# Substitutions in a minibinder designed against an MmcQ/YjbR family protein

The target is an MmcQ/YjbR family DNA-binding protein from Alteromonadaceae.

Target sequence: MNFEHFIQPFITSEELALSTMMGTSCLRFKGEFVSMYFAKEESLIVKLSPNRVNELIENGEGYEFNYTKKRFKEWVLIPLDFEESFGGYVDEAIDYAKLKVD

Starting binder sequence: SVSAREAVRLLKEGYRALSGEEPDEDDEEVLRRIERIVEEYKRKGLTLDELRSALRKELGESIARVMFLFLSEILEQ

Predicted structure:
């Protein structure tokens, strides 16, 4: 999957921008991280509320984001198996980012 | 190419950027294990799949998944 091509339709205002995080393309809303895709792990990463993240993990749709020993409770990895749902998750993540910056 | 020490330095910068905190001693121990694994990867000319497997064995699936995401980008430059 080409993330920059996939994400382009979601960039509907000046507040949404392609950016980078540690050298990887990502989507940001007013600088707040929204989403990125890691091709080598075939996973979409989205930032959502902790409760929504836990729901996805419990439903078998997502994996925890553990950076060394630290779990990032707002971050979830969605495997490519759920590609048909990626657009919906990006929309949810945009909405969450709007709440974080307001 | 990026050395093992530099790769770990970049992972530490990522930790700070993502969390807003300094790594604690438990995090630093994981980073030391990663440094040794990356040293072996470079010394033996291992593949990225072999690197992923080594990370899983040492750190467990959950930590290895995220560490491999960033390391594969760092090391393929």
């Amino acid at each position: 999957m080409n993330f920059e091509h996939f994400i382009q339709p979601f960039i509907t205002s000046e507040e949404l921008a392609l950016s980078t995080m540690m050298g990887t393309s990502c989507l940001r809303f007013k600088g707040e991280f929204v989403s990125m895709y890691f091709a080598k792990e075939e996973s979409l990463i989205v930032k959502l509320s902790p409760n929504r993240v836990n729901e996805l993990i419990e439903n078998g749709e997502g994996y925890e984001f553990n950076y060394t020993k630290k779990r990032f409770k707002e971050w979830v990895l969605i495997p490519l198996d759920f590609e048909e749902s990626f657009g919906g998750y990006v929309d949810e993540a945009i909405d969450y980012a709007k709440l974080k910056v307001d | 190419s990026v050395s093992a020490r530099e790769a770990v330095r970049l992972l530490k910068e990522g930790y700070r950027a993502l969390s807003g905190e300094e790594p604690d001693e438990d995090d630093e121990e994981v980073l030391r294990r990663i440094e040794r694994i990356v040293e072996e990867y470079k010394r033996k000319g291992l593949t990225l799949d072999e690197l992923r497997s080594a990370l899983r064995k040492e750190l467990g699936e959950s930590i290895a998944r995220v560490m491999f995401l960033f390391l594969s980008e760092i090391l393929e430059q």

Every structure and outcome described here comes from computational prediction, and none rests on a binding measurement.

1. The first variant changes binder glutamate 21 to isoleucine. Glu21 lies in the loop after helix 1 and forms a salt bridge with target Lys70. The substitution is predicted to stabilize the complex greatly, and it is carried forward. Ile21 keeps no lasting contact with the target, while binder Leu69 newly reaches target Leu77. These contacts do not explain so large a gain, but they suggest that the salt bridge is dispensable.

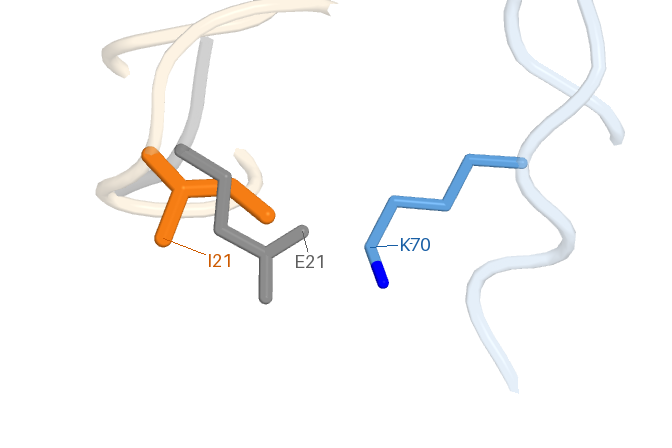
Glutamate 21 to isoleucine near target Lys70, with the old side chain in gray, the new one in orange and target residues in blue. The close-ups each come from a single predicted structure, whose polar contacts are dashed; some don't hold up in repeat predictions, and the text doesn't count them.

2. Two substitutions are made in binder helix 4: isoleucine 63 to valine and phenylalanine 68 to tryptophan. Ile63 rests against target Thr68, and Phe68 against target Glu41. The pair is predicted to be tolerated, without a gain that would displace the best design so far. Val63 still meets Thr68, and Trp68 adds a hydrogen bond to Glu41 while still lying against it. Both replacements probably preserve the nonpolar surface of the originals well enough.

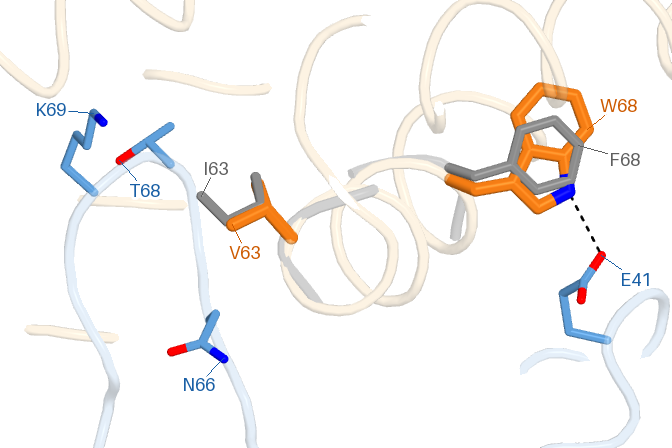
Isoleucine 63 to valine and phenylalanine 68 to tryptophan, with target Glu41, Asn66, Thr68 and Lys69.

3. This variant combines leucine 11 to phenylalanine in helix 1 with arginine 65 to lysine in helix 4. Leu11 makes a backbone hydrogen bond to target Tyr67, and Arg65 lies along target Tyr63 and Leu77. Together the changes are predicted to be severely damaging, and both are dropped. The binder can no longer be placed reliably on the target, so there are no new contacts to interpret, and this variant alone cannot apportion the loss.

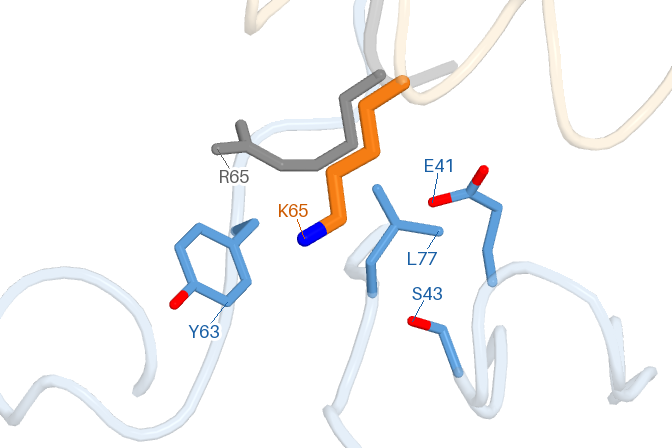
Arginine 65 to lysine, with target Glu41, Ser43, Tyr63 and Leu77.

4. Tyrosine 15 to phenylalanine removes a hydroxyl from a helix 1 ring that touches target Tyr67 and Lys70. The predicted effect is neutral, and the best design so far stands. Phe15 keeps both partners. Target Lys70 loses its contact with binder Ser19 and forms salt bridges with binder Asp24 and Asp27. The ring, more than its hydroxyl, appears to do the work here.

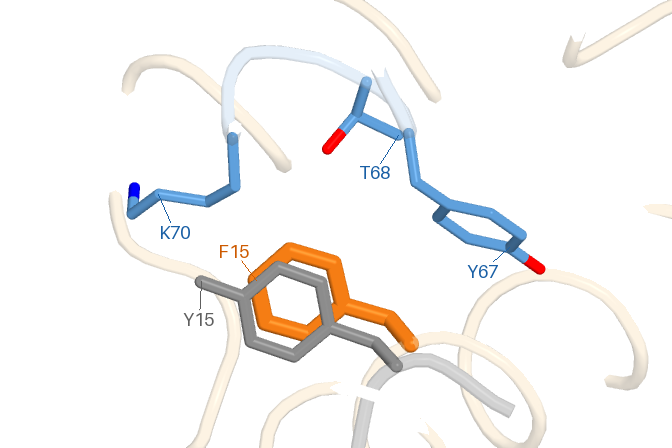
Tyrosine 15 to phenylalanine, with target Tyr67, Thr68 and Lys70.

5. In helix 4, methionine 67 to glutamine replaces a side chain that leans on target Tyr67. This is expected to hurt badly and is not kept. Gln67 hydrogen bonds to the backbone of Tyr67 but gives up the packing. Nearby, binder Tyr15 shifts from target Lys70 to Thr68 and Phe72, and binder Asp27 loses its bond to the backbone of target Lys69. A polar amide is probably a poor substitute for methionine against an aromatic ring, even when it finds a hydrogen bond.

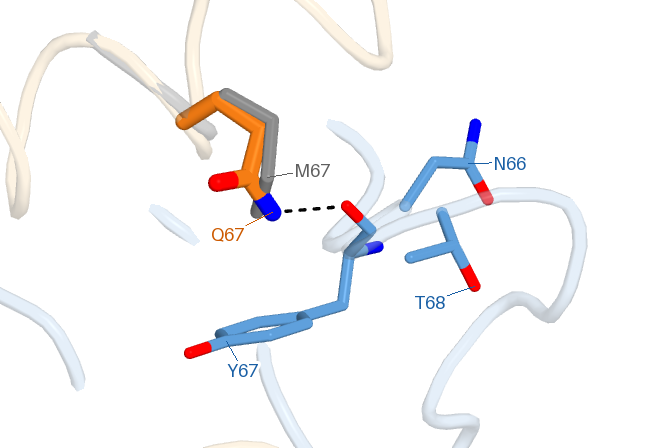
Methionine 67 to glutamine, with target Asn66, Tyr67 and Thr68.

6. Leucine 11 to phenylalanine is now made alone, at the helix 1 position with a backbone hydrogen bond to target Tyr67. It is predicted to destabilize the complex severely and is discarded. As in variant 3, no dependable binding arrangement emerges, so this substitution could account for that earlier loss by itself. The larger, rigid ring may crowd the space around Tyr67 or disturb the binder's own core.

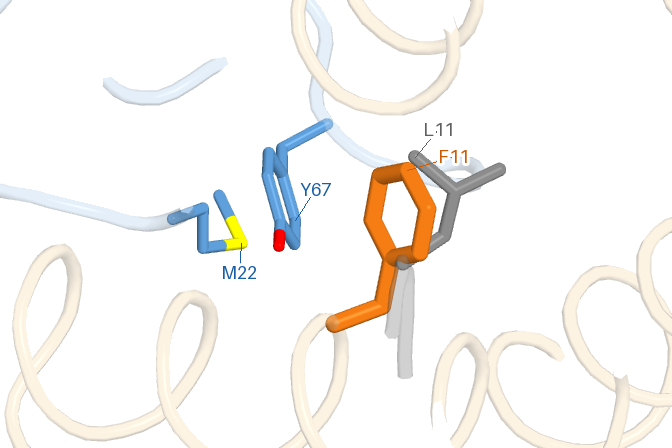
Leucine 11 to phenylalanine, with target Met22 and Tyr67.

7. Methionine 67 to alanine and leucine 69 to glycine shorten two side chains of helix 4. Met67 contacts target Tyr67, and Leu69 contacts target Phe38, Glu41 and Leu77. The variant is predicted to be highly damaging, and the best design so far is retained. Ala67 only grazes Tyr67, Gly69 only grazes target Phe38 and Lys40, and binder Tyr15 no longer lies against Tyr67 or Lys70. The substitutions are not separated here, although variant 5 makes the removal of Met67 a plausible cause.

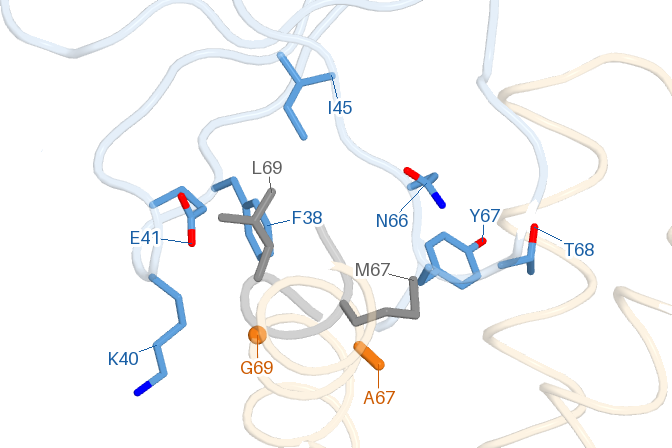
Methionine 67 to alanine and leucine 69 to glycine, with target residues including Phe38, Lys40, Glu41 and Tyr67.

8. Phenylalanine 68 to histidine alters the helix 4 ring that lies against target Glu41. A large destabilization is predicted, so phenylalanine stays. His68 keeps the contact and adds a hydrogen bond to Glu41, just as tryptophan does in variant 2, so the contacts do not explain the difference. One possibility is that the position needs a large, mostly nonpolar ring, and that histidine is too small and polar.

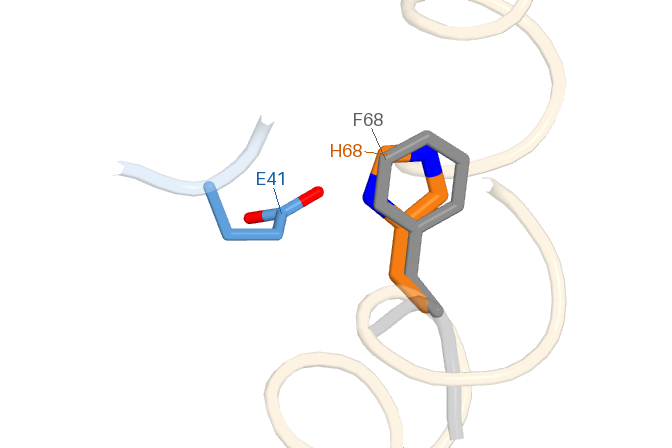
Phenylalanine 68 to histidine, with target Glu41.

9. Arginine 65 to lysine is paired with phenylalanine 70 to methionine, both in helix 4. Arg65 touches target Tyr63 and Leu77, while Phe70 sits in a hydrophobic patch formed by target Met22, Phe38, Phe65 and Tyr67. The combination is expected to hurt greatly and is set aside. Lys65 keeps the partners of arginine, but Met70 fails to reach Phe65, and binder Glu76 no longer rests on target Lys40. A flexible chain may fill the patch less well than a flat ring, though the lysine may also contribute.

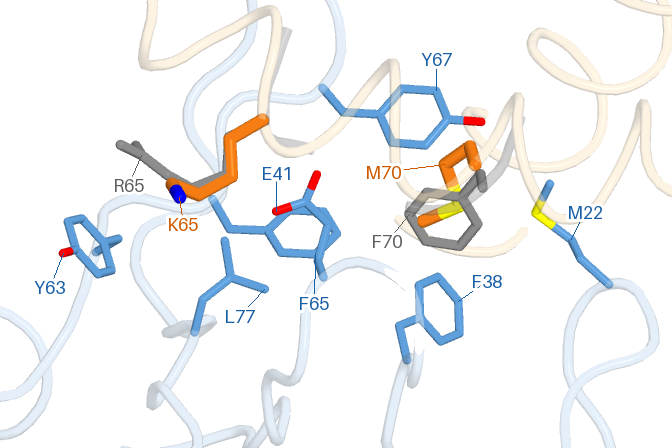
Arginine 65 to lysine and phenylalanine 70 to methionine, with target Met22, Phe38, Glu41, Tyr63, Phe65, Tyr67 and Leu77.

10. The next variant carries phenylalanine 70 to tyrosine and glutamate 73 to phenylalanine. Phe70 occupies the same hydrophobic patch, and Glu73, about a turn further along helix 4, touches target Phe38. The prediction is of severe damage, and neither substitution is adopted. The position of the binder becomes uncertain. Burying a hydroxyl among nonpolar residues could be costly, as could adding a bulky ring beside Phe38, and the two effects cannot be distinguished.

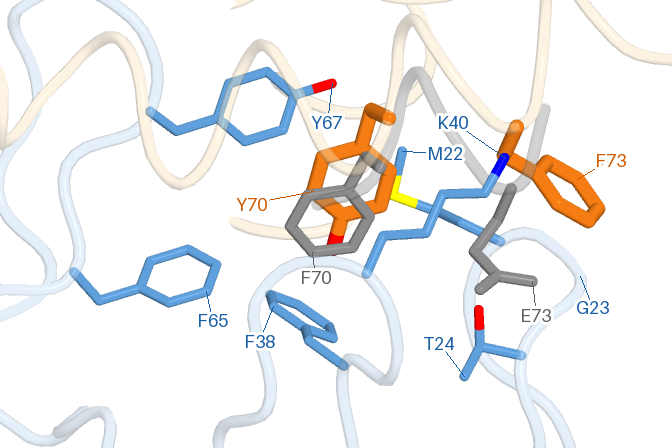
Phenylalanine 70 to tyrosine and glutamate 73 to phenylalanine, with target residues including Met22, Thr24, Phe38, Phe65 and Tyr67.

11. Aspartate 27 to glutamate lengthens an acidic side chain in helix 2, and glutamate 73 to aspartate shortens one in helix 4. Asp27 sits against target Thr68 and hydrogen bonds to it and to the backbone of target Lys69, while Glu73 touches target Phe38. The exchange is predicted to be damaging, though less so than the preceding variant, and is not kept. Glu27 still touches Thr68 but loses both hydrogen bonds. Asp73 stays by Phe38 and gains a hydrogen bond to target Thr24. The likelier cause is that glutamate is too long to engage the target loop as aspartate does, but it is not tested alone.

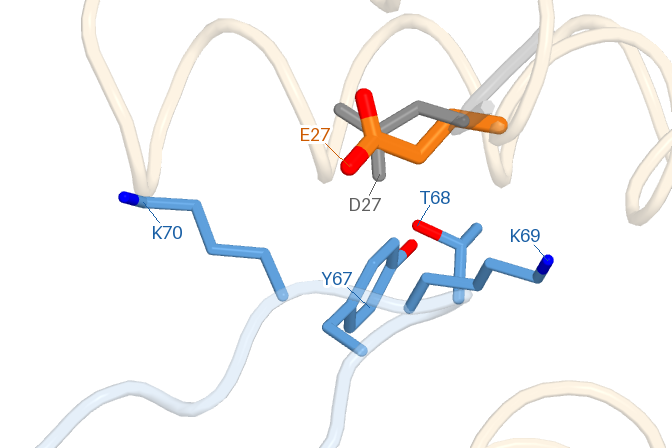
Aspartate 27 to glutamate, with target Tyr67, Thr68, Lys69 and Lys70.

12. Leucine 10 to alanine in helix 1 accompanies aspartate 27 to serine in helix 2. Leu10 has only marginal contact with target Met22 and Tyr67, and Asp27 makes the hydrogen bonds to target Thr68 and Lys69 just described. This pair is predicted to be advantageous and joins Ile21 in the best design so far. Ala10 remains at the margin, Ser27 preserves both hydrogen bonds, and binder Met67 gains a contact with target Thr68. A short polar side chain seems sufficient at position 27, even without a charge, but the gain cannot be assigned to either substitution.

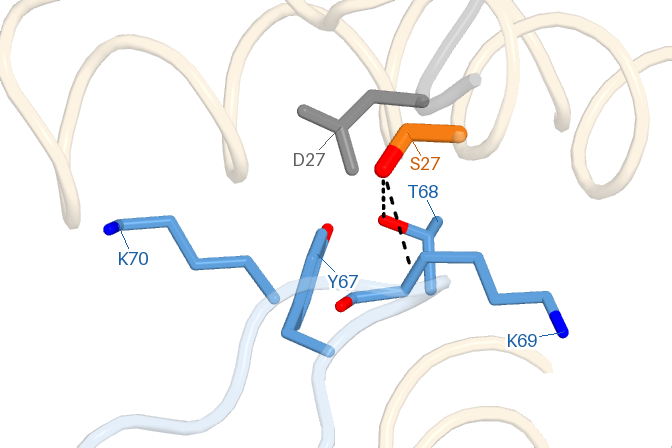
Aspartate 27 to serine, with target Tyr67, Thr68, Lys69 and Lys70.

13. Leucine 31 to phenylalanine enlarges a helix 2 residue that touches target Thr68. The change is predicted to be tolerated but brings no advantage, and leucine is retained. Phe31 reaches target Tyr67 as well as Thr68. There appears to be room for a ring here, although the added contact does not improve the prediction.

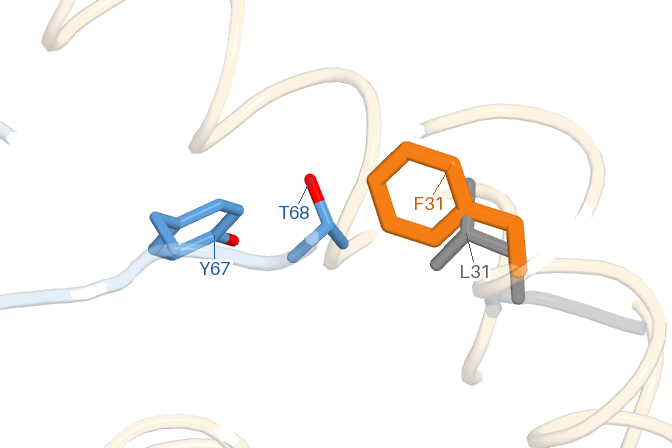
Leucine 31 to phenylalanine, with target Tyr67 and Thr68.

14. Tyrosine 15 to phenylalanine is combined with serine 62 to lysine. Tyr15 contacts target Tyr67 and Lys70, and Ser62, early in helix 4, hydrogen bonds to target Asn66. The variant is predicted to destabilize the complex strongly and is dropped. No trustworthy placement of the binder is found. Because Phe15 alone is neutral in variant 4, suspicion falls on Lys62, whose long, charged side chain may be unable to replace the short-range bond made by serine.

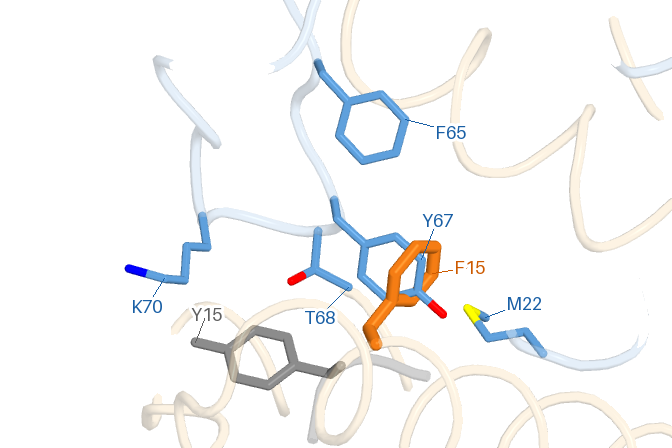
Tyrosine 15 to phenylalanine, laid onto the earlier design's pose, with target Met22, Phe65, Tyr67, Thr68 and Lys70.

15. This variant joins leucine 11 to phenylalanine with arginine 52 to glycine. Leu11 has its backbone hydrogen bond to target Tyr67, and Arg52, in helix 3, forms a salt bridge with target Glu41. The pair is expected to hurt severely, leaving the best design so far unchanged. Once more the predicted complex is too uncertain to yield contacts. Phe11 has this effect alone in variant 6, so the result says little about the value of Arg52.

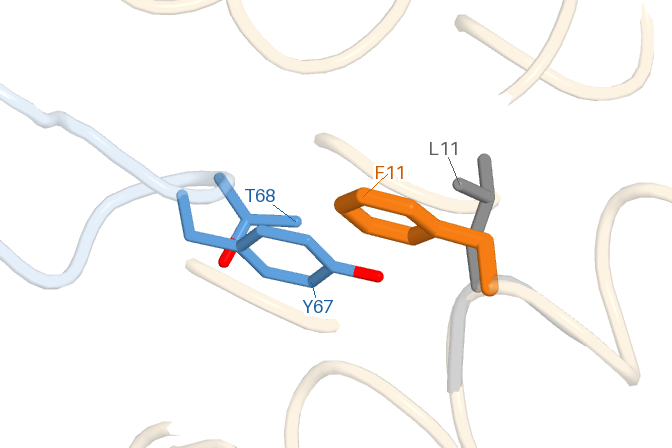
Leucine 11 to phenylalanine, laid onto the earlier design's pose, with target Tyr67 and Thr68.

16. Phenylalanine 70 to alanine removes the helix 4 ring from among target Met22, Phe38, Phe65 and Tyr67. It is predicted to be damaging and is not carried forward. Ala70 merely brushes Met22 and Tyr67, and binder Leu69 and Glu73 lose touch with target Leu77 and Phe38, respectively. Leaving the hydrophobic patch unfilled is the probable cost. The loss is smaller than in variants 9 and 10, where the second substitution or an ill-fitting side chain at position 70 may add to the damage.

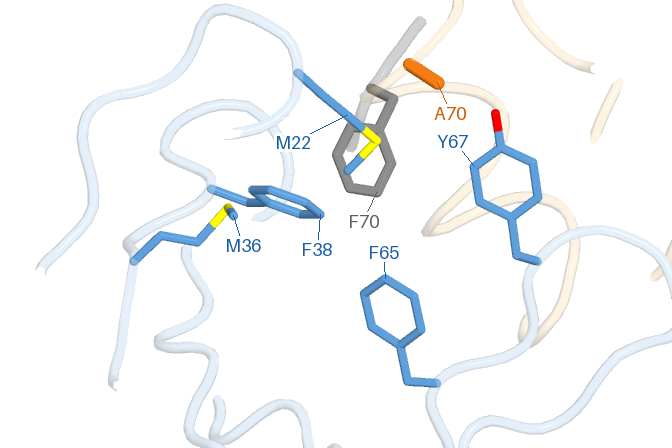
Phenylalanine 70 to alanine, with target Met22, Met36, Phe38, Phe65 and Tyr67.

17. Serine 27 to aspartate restores the original helix 2 residue, and threonine 47 to serine alters a loop position with no persistent target contact. Ser27 hydrogen bonds to target Thr68 and the backbone of target Lys69. Essentially no change is predicted, and the best design so far stands. Asp27 makes the same bonds, and Ser47 stays clear of the target. Serine and aspartate thus look interchangeable at position 27, which indirectly suggests that Ala10 contributes to the gain in variant 12.

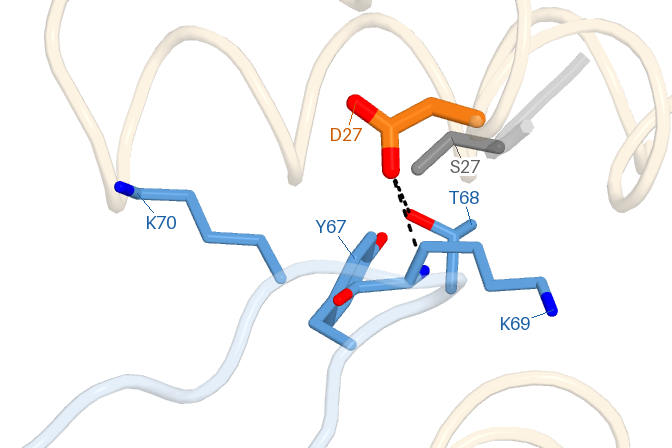
Serine 27 to aspartate, with target Tyr67, Thr68, Lys69 and Lys70.

18. Tyrosine 15 to phenylalanine in helix 1 is paired with leucine 69 to glycine in helix 4. Tyr15 lies against target Tyr67 and Lys70, and Leu69 against target Phe38, Glu41 and Leu77. The combination is predicted to stabilize the complex, and both substitutions are kept. Phe15 retains its partners and adds a backbone hydrogen bond to Tyr67, while Gly69 has only faint contact with Phe38 and Glu41. Binder Arg52, Phe68 and Phe70 gain packing against target Glu41, Lys40 and Met21, respectively, although a few other helix 4 contacts lapse. Removing the leucine may let the helix settle differently, but Gly69 is never tested alone. Its presence here does point to Ala67 as the main problem in variant 7.

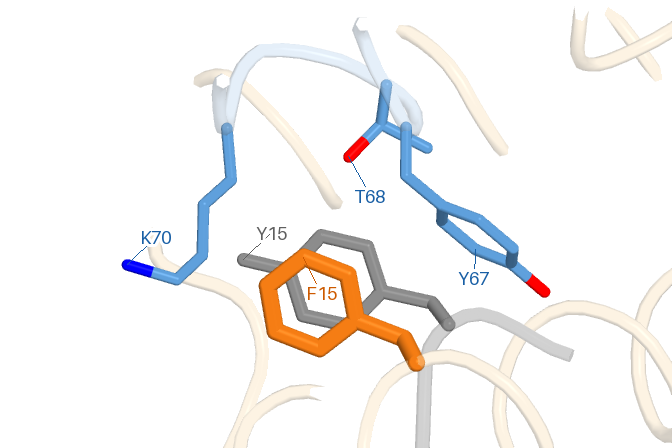
Tyrosine 15 to phenylalanine, with target Tyr67, Thr68 and Lys70.

Variant 18 is the best design overall. It differs from the start by Ala10, Phe15, Ile21, Ser27 and Gly69, is predicted to be far more advantageous, and has a confidently modelled interface.

Final binder sequence: SVSAREAVRALKEGFRALSGIEPDEDSEEVLRRIERIVEEYKRKGLTLDELRSALRKELGESIARVMFGFLSEILEQ

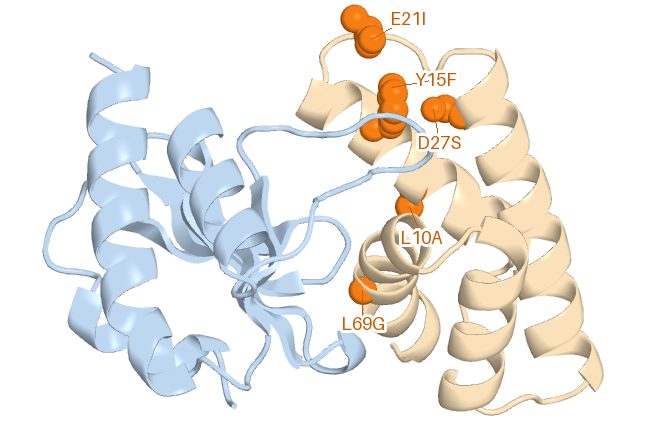
The final complex, with the target in pale blue, the binder in pale orange and the side chains that differ from the start as orange spheres.

Against this target, the predictions favor a binder that surrounds the loop carrying target Tyr67 with well-fitted nonpolar side chains. These include leucine at binder position 11, phenylalanine or tyrosine at 15 and methionine at 67, supported by Leu18 and Val66, which are never varied. Phenylalanine is preferred at binder position 70, where it fills the adjoining patch of target Met21, Met22, Met36, Phe38 and Phe65. Short polar residues suit the loop's hydrogen-bonding groups: serine or aspartate at binder position 27 for target Thr68 and Lys69, and serine at 62 for target Asn66. Beside target Glu41, the predictions favor a large aromatic residue at binder position 68, and binder Arg52 supplies a salt bridge whose value is not isolated. The best design has small residues at 10 and 69, and isoleucine in place of the salt-bridging glutamate at 21.

The predictions argue against phenylalanine at binder position 11, glutamine at 67, histidine at 68 and alanine at 70. On the weaker evidence of paired substitutions, they also discourage alanine at 67, methionine or tyrosine at 70, and long side chains at 27 and 62. In these models, an added hydrogen bond does not make up for a poorer nonpolar fit.